Nanobody mutants against a Pseudomonas PAAR protein

The target is a PAAR domain-containing protein from Pseudomonas: MEQAAPRLYTNEVSPEFLQTLDKSHFTEQRLADFHEDALAIVNQRQAYIKAHPPVAIYRVAAEGSQTRNGGVIQQATTAREFKLDNGQQVRAAQKGDYAVYADGSKAQIVTGAGEGNSHVALVGSRLSNGDEIINTPQGGCVFIAREGVLLAEDFLPAIERVEKHQ

The starting nanobody, numbered sequentially along its chain: QVQLVESGGGLVQPGGSLRLSCAASGFFFSQYEMIWVRQAPGKGPEWIAYIPPGLTIIRDDSTKGRFTISRDNAKNTLYLQMTSLKPEDTALYYCARLNFIVIALDYRGPGTQVTVSS

A model of the two together, with the target as the first chain:
């Protein structure tokens, strides 16, 4: 039983891991059960996967995610929960949630997966103080980037440095 | 909680058109392959149109271009545009989420009825 701190996951994954993201478990028995129209759809999927292989992942950040400069997401406000391998339940974080630092200061999450994904926070999300979320205690919920497929403009958008004089 | 809710069905004359909608909630819709399935009375389910996460519109080859599947990831909605409808298209139409790991349709909606008759 893992009673200590949960494992922390990053977006850094092997090329071998990326290849597993499209693994199909269609067996000859399953394929024989499909109508001809279902077989055509399976072929469309295979063509899509071949044309657009995974190139990166972005994991959903949650309570327990850490930032580069020592912040931690302590309380998140989404309704989405994960049950971790150690039995702990944590919520997915979103834009507007806070990282809390050892000195008690806070910074807000300001980027995420974009409006179409409820601004859920990701490993790689930026904070109002220029910090960045670097890991997450849940490994299974990911966003996949694929070769030749555009992400939304508001998916982890670049943040230019804000002028200090304003 | 994952939910899929279809709408837009109804009674239509042969040659007519319908646009079905599938509202999704409880999961990150943009990350899932989605499929339309239909089932006529007394027949098995038929997979009719598929769309991967990274595309927003696909013309369906299996219906010789009569059906077009599309998605609006910002609105978490899947669509099926049907044209040149025939009596044999009469069926319950439902959307489903494809589960990549177990190769199954892990969630499906209750469906919306399409009836094509004079």
């Amino acid at each position: 039983m893992e009673q200590a701190a949960p494992r922390l996951y990053t977006n850094e994954v092997s090329p071998e891991f990326l290849q597993t993201l499209d693994k199909s478990h269609f067996t000859e028995q399953r394929l024989a059960d499909f109508h001809e129209d279902a077989l055509a759809i399976v072929n469309q999927r295979q063509a899509y996967i071949k044309a657009h292989p995974p190139v990166a992942i972005y994991r959903v950040a949650a309570e327990g995610s850490q930032t580069r400069n020592g912040g931690v997401i302590q309380q998140a406000t989404t309704a989405r929960e994960f049950k971790l391998d150690n039995g702990q339940q944590v919520r997915a974080a979103q834009k507007g949630d806070y990282a809390v630092y050892a000195d008690g200061s806070k910074a807000q999450i300001v980027t995420g997966a974009g409006e179409g994904n409820s601004h859920v926070a990701l490993v790689g999300s930026r904070l109002s103080n220029g910090d960045e979320i670097i890991n997450t205690p849940q490994g299974g919920c990911v966003f996949i980037a694929r070769e030749g497929v555009l992400l939304a403009e508001d998916f982890l958008p670049a943040i230019e440095r804000v002028e200090k004089h304003q | 909680q994952v939910q899929l809710v279809e709408s837009g069905g109804g009674l239509v004359q042969p040659g007519g058109s319908l646009r079905l909608s599938c509202a999704a909630s409880g999961f990150f819709f943009s990350q899932y392959e989605m499929i339309w399935v239909r089932q006529a009375p007394g027949k098995g389910p038929e997979w009719i149109a598929y769309i991967p996460p990274g595309l927003t519109i696909i013309r369906d080859d299996s219906t010789k271009g009569r059906f077009t599947i599309s998605r609006d990831n910002a609105k978490n909605t899947l669509y099926l545009q049907m044209t040149s409808l025939k009596p044999e298209d009469t069926a319950l139409y439902y959307c489903a989420r494809l589960n990549f790991i177990v190769i199954a349709l892990d969630y499906r909606g209750p469906g919306t009825q399409v009836t094509v008759s004079s």

All structures and binding effects here are predictions rather than measurements, and may be mistaken.

Problem: In the binder's CDR1 loop, Ile35 rests against target Ile41. What happens on changing isoleucine 35 to valine?

Solution: Predicted affinity falls, and the starting sequence remains the working design. The mutant cannot be placed reliably on the target. Valine, one carbon shorter, may leave this hydrophobic contact underfilled.

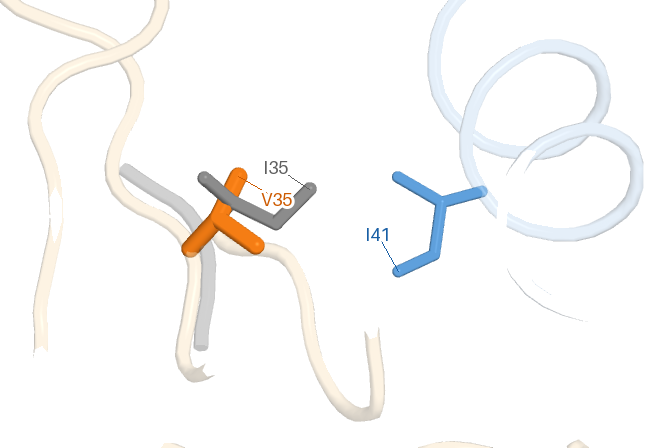
Isoleucine 35 to valine beside target Ile41, with the old side chain gray, the new one orange and the target blue. Only one of the repeated predictions is pictured each time, with dashes for its possible hydrogen bonds; some don't hold up in repeat predictions, and the text doesn't count them.

Problem: How does isoleucine 35 to phenylalanine fare against the same target Ile41?

Solution: It is a predicted loss, with no dependable binding arrangement, so Ile35 stays. Since both smaller and larger side chains do worse, fit probably matters beyond hydrophobicity alone.

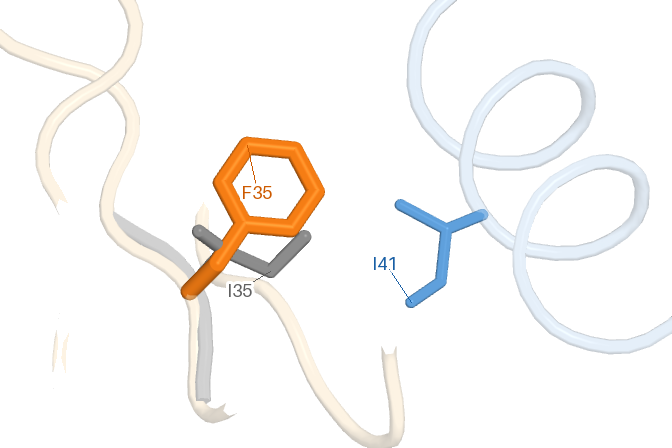
Isoleucine 35 to phenylalanine, overlaid on the earlier pose beside target Ile41.

Problem: Binder Ile101, in CDR3, only grazes target His25. What is the effect of isoleucine 101 to arginine?

Solution: Predicted affinity rises, and Arg101 enters the working design. It lies against His25, and their backbones share a hydrogen bond. A flexible side chain with a charged tip may suit this polar target loop better than a branched hydrocarbon.

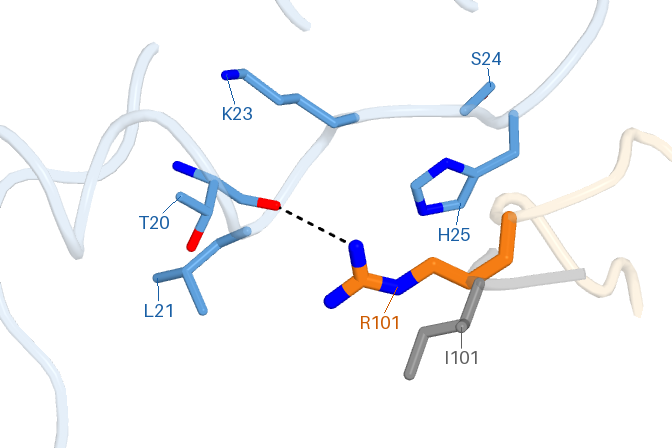
Isoleucine 101 to arginine, with target Thr20, Leu21, Lys23, Ser24 and His25.

Problem: Binder Tyr50, in CDR2, lies across the target's helical residues Ile41, Gln44 and Arg45. What follows from tyrosine 50 to threonine?

Solution: The predicted loss is large, and Tyr50 stays. The mutant's placement is uncertain, but threonine is probably too short to span these helical turns.

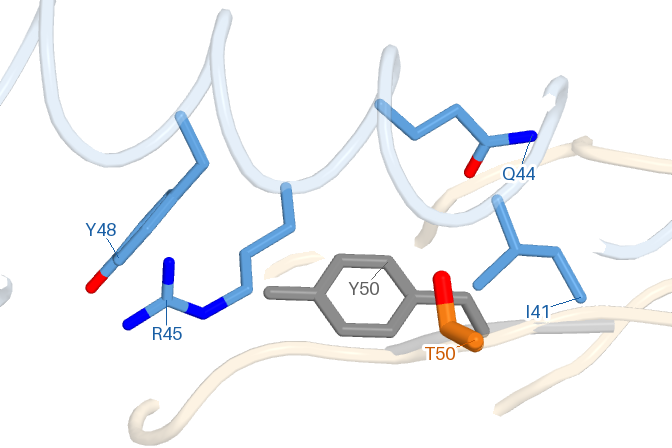
Tyrosine 50 to threonine, overlaid on the earlier pose with target Ile41, Gln44, Arg45 and Tyr48.

Problem: What about tyrosine 50 to phenylalanine, facing those same target residues?

Solution: This mutant is far inferior by the score and yields no trustworthy complex. Only the hydroxyl is removed, which suggests that it matters, although the tyrosine's modelled contacts do not show why.

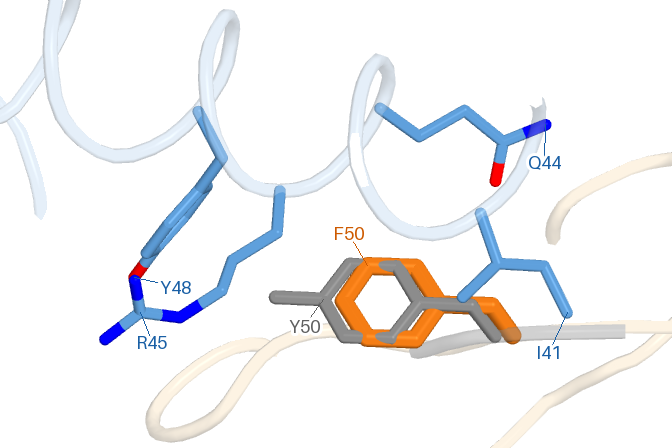
Tyrosine 50 to phenylalanine, with target Ile41, Gln44, Arg45 and Tyr48.

Problem: Binder Phe100, in CDR3, leans on target Arg45 while its backbone hydrogen-bonds to target Ser24. How does phenylalanine 100 to aspartate compare?

Solution: Predicted affinity falls steeply, and the edit is dropped. No reliable pose emerges. A negative charge near Arg45 apparently cannot replace the broad surface of a ring.

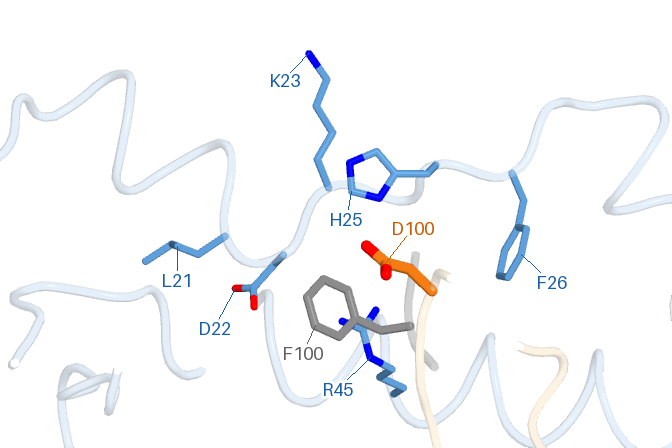
Phenylalanine 100 to aspartate, with target residues including Leu21, Asp22 and Arg45.

Problem: Back where the binder covers target Ile41, Gln44 and Arg45, what does tyrosine 50 to isoleucine do?

Solution: The predicted effect is strongly negative, and the binding geometry is unresolved. Taken together, the replacements suggest that neither a hydroxyl nor hydrophobic bulk is enough alone. Tyr50, which offers both, stays.

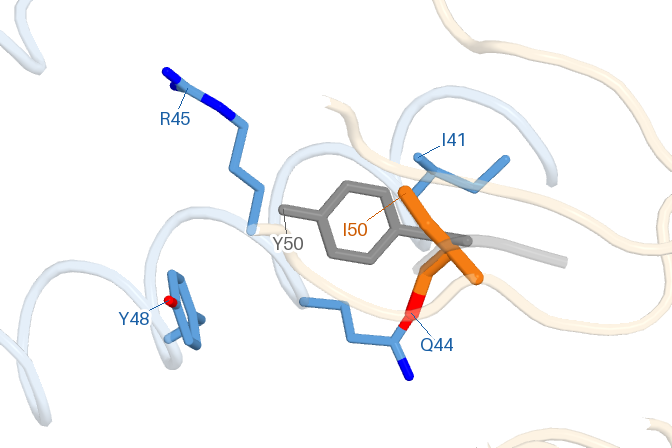
Tyrosine 50 to isoleucine, with target Ile41, Gln44, Arg45 and Tyr48.

Problem: Binder Phe28, in CDR1, nestles among target Arg80, Val120, Cys141 and Phe143. What comes of phenylalanine 28 to leucine?

Solution: A large predicted loss keeps Phe28 in place. The mutant has no convincing pose. Leucine is smaller and not flat, so it probably fills this largely hydrophobic patch less well.

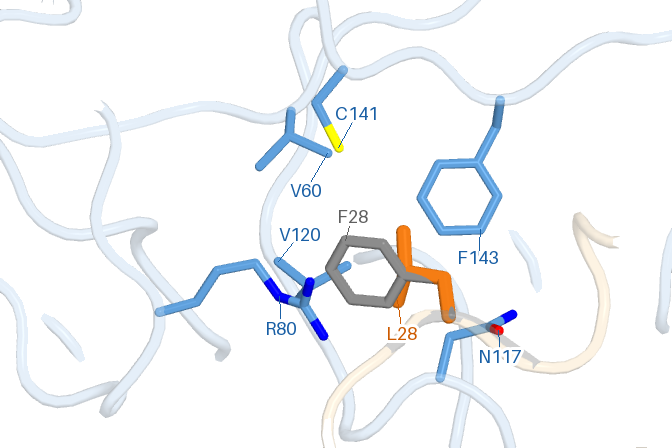
Phenylalanine 28 to leucine, overlaid on the earlier pose with target residues including Arg80, Val120, Cys141 and Phe143.

Problem: The backbone of binder Gly26, in CDR1, hydrogen-bonds to target Arg80. How does glycine 26 to leucine turn out?

Solution: It is inferior by the score and is set aside. Leu26 merely brushes target Ala79, the hydrogen bond disappears, and binder Arg101 loses its packing against target His25. Glycine's flexibility may be what lets the backbone reach Arg80.

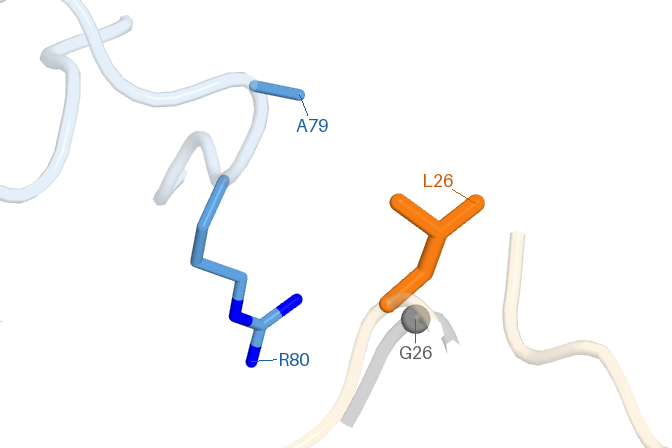
Glycine 26 to leucine, with target Ala79 and Arg80.

Problem: Next door, binder Phe27 makes only glancing contact with target Arg80. What happens with phenylalanine 27 to valine?

Solution: The predicted effect is negative, so Phe27 remains. Val27 skims target Arg80 and Ser118, while binder Gln31 loses its hydrogen bond to the backbone of target Ile144. The ring may help hold CDR1 in shape.

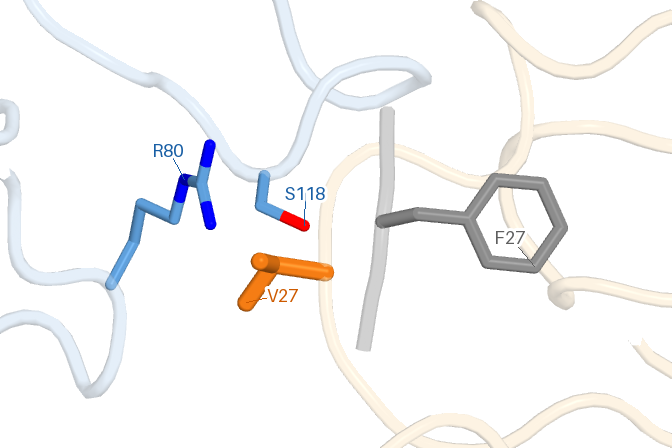
Phenylalanine 27 to valine, with target Arg80 and Ser118.

Problem: Binder Glu33, in CDR1, lies against target Arg45 and forms a salt bridge with it. What does glutamate 33 to aspartate bring?

Solution: It brings a predicted gain, and Asp33 joins the working design. The shorter acid hardly reaches Arg45, but Asn76 in the binder's framework gains a hydrogen bond to the backbone of target Gly116. The local contacts do not explain the gain; the binder may settle a little differently.

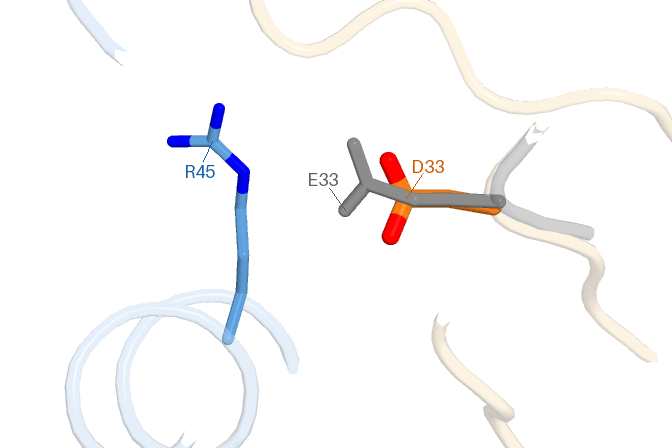
Glutamate 33 to aspartate, with target Arg45.

Problem: Binder Phe100 now touches target Val42 as well as Arg45, and its backbone still bonds to target Ser24. How does phenylalanine 100 to histidine fare?

Solution: The mutant is superior by the score and becomes the working design. His100 keeps the Ser24 bond, rests on target Asp22 and Arg45, and hydrogen-bonds to the backbone of target Leu21. Binder Asp33 also gains a salt bridge with Arg45, and binder Ile103 settles against Ser24. Histidine probably suits this spot by pairing a flat ring with hydrogen-bonding nitrogens.

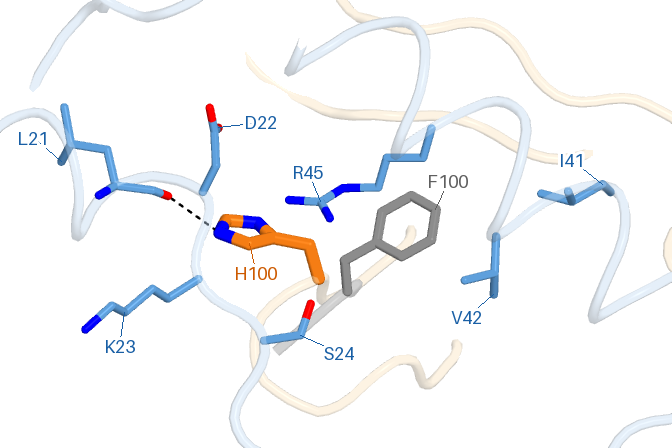
Phenylalanine 100 to histidine, with target residues including Leu21, Asp22, Ser24 and Arg45.

Problem: Binder Ser30, in CDR1, hydrogen-bonds to target Asn117. What results from serine 30 to glycine?

Solution: Predicted affinity falls sharply, and Ser30 is retained. Gly30 bonds to Asn117 through its backbone, and binder Ala74 meets target Glu115. However, binder Phe28 loses a contact with Asn117, and binder Asn76 loses its bond to target Gly116. Glycine may leave the loop too loose.

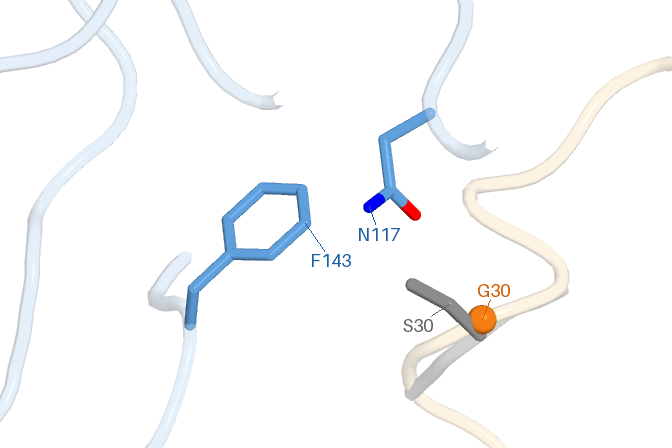
Serine 30 to glycine, with target Asn117 and Phe143.

Problem: With binder Phe27 still just brushing target Arg80, what is the effect of phenylalanine 27 to tryptophan?

Solution: The predicted loss is large, so Phe27 stays. Trp27 presses against target Arg80, Ala92 and Val120, but binder Phe28, Ile35 and Asn76 lose their respective contacts with target Asn117, Ile41 and Gly116. The bigger ring seems to gain local packing by shifting the rest of the binder.

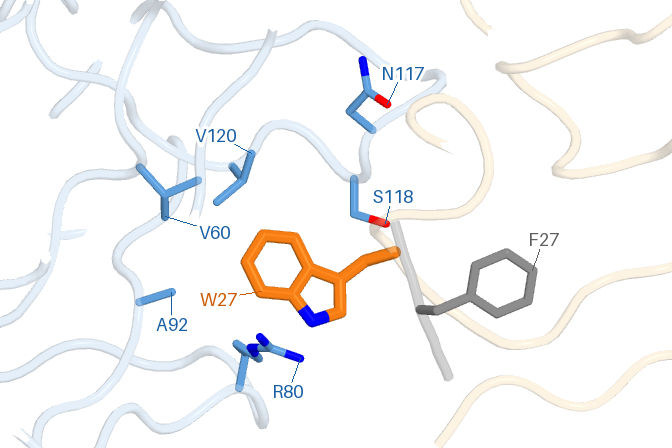
Phenylalanine 27 to tryptophan, with the old binder overlaid on the new pose near target Arg80, Ala92 and Val120.

Problem: Binder His100 engages target Leu21, Asp22, Ser24 and Arg45. How does histidine 100 to leucine compare?

Solution: It is far inferior by the score, and His100 is kept. Leu100 holds on to Arg45 alone. Its side chain cannot hydrogen-bond, which probably helps explain why it lets go of the other partners.

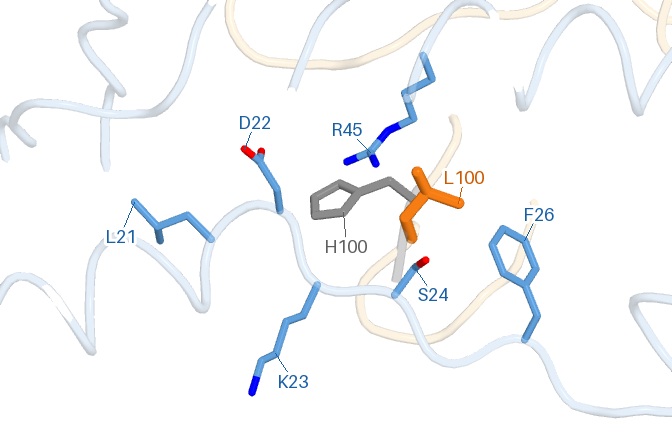
Histidine 100 to leucine, with target residues including Leu21, Asp22, Ser24 and Arg45.

Problem: Binder Gln31, in CDR1, sits against target Phe143 and hydrogen-bonds to the backbone of target Ile144. What follows from glutamine 31 to isoleucine?

Solution: The predicted effect is strongly negative, and Gln31 stays. Ile31 still meets Phe143 but lacks the hydrogen bond. Binder Phe28 slips from target Asn117 and Phe143, and binder Asn76 from target Gly116. The glutamine amide probably anchors CDR1 to this target strand.

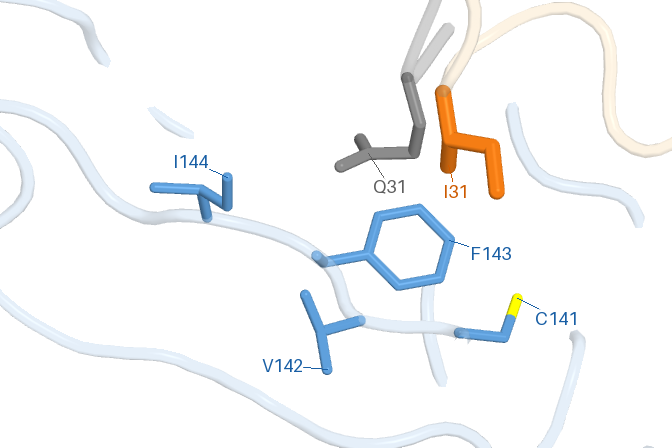
Glutamine 31 to isoleucine, with target Cys141, Val142, Phe143 and Ile144.

Problem: Binder Pro53, in CDR2, rests on target Tyr48. What does proline 53 to alanine do?

Solution: Predicted affinity falls a long way, and Pro53 remains. The mutant cannot be positioned with confidence. Proline likely both stiffens the turn and offers a surface that suits the aromatic ring.

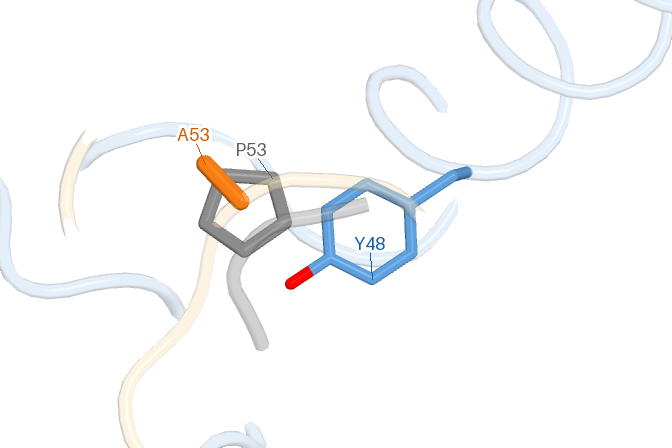
Proline 53 to alanine, with target Tyr48.

Problem: Binder Leu98, in CDR3, has only marginal contact with target Arg45. How does leucine 98 to alanine turn out?

Solution: It gives a large predicted loss and no reliable complex, so Leu98 stays. So faint a contact does not explain this; leucine may support the binder's own loop.

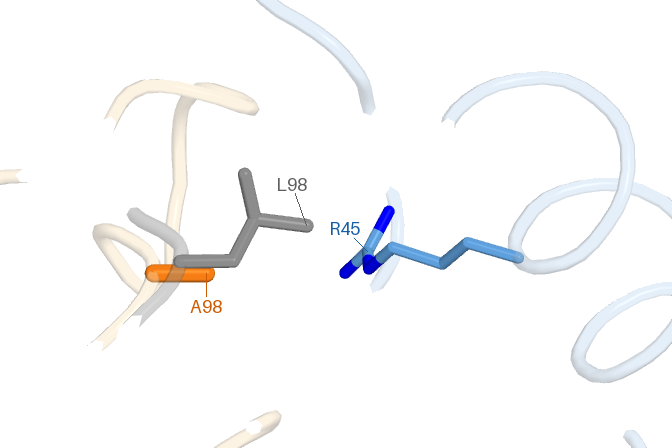
Leucine 98 to alanine, with target Arg45.

The best design in the series carries glutamate 33 to aspartate, phenylalanine 100 to histidine and isoleucine 101 to arginine. It is far superior to the start by the score, and its interface is confidently predicted.

Its sequence: QVQLVESGGGLVQPGGSLRLSCAASGFFFSQYDMIWVRQAPGKGPEWIAYIPPGLTIIRDDSTKGRFTISRDNAKNTLYLQMTSLKPEDTALYYCARLNHRVIALDYRGPGTQVTVSS

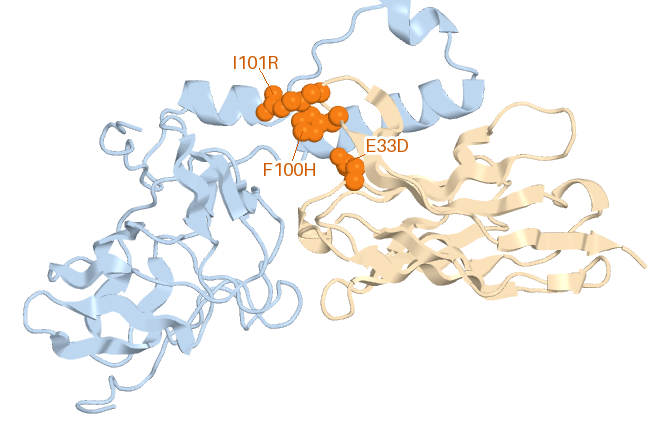
The final complex, with the target pale blue, the binder pale orange and side chains that differ from the start as orange spheres.

Along the target helix, the predictions favor a closely fitted binder surface: Ile35 on target Ile41, Tyr50 across target Ile41, Gln44 and Arg45, and Pro53 on target Tyr48. Near target Arg45 they prefer the short acid of binder Asp33 and the polar ring of binder His100, with Arg101 alongside at target His25. In CDR1 they favor aromatic Phe28 in the patch around target Phe143, supported by the hydrogen-bonding side chains of binder Ser30 and Gln31.

The predictions disfavor trading these rings and hydrogen bonds for simple aliphatic groups, adding bulk at binder positions 26 and 27, and trimming binder Phe27 or Leu98 just because they scarcely touch the target.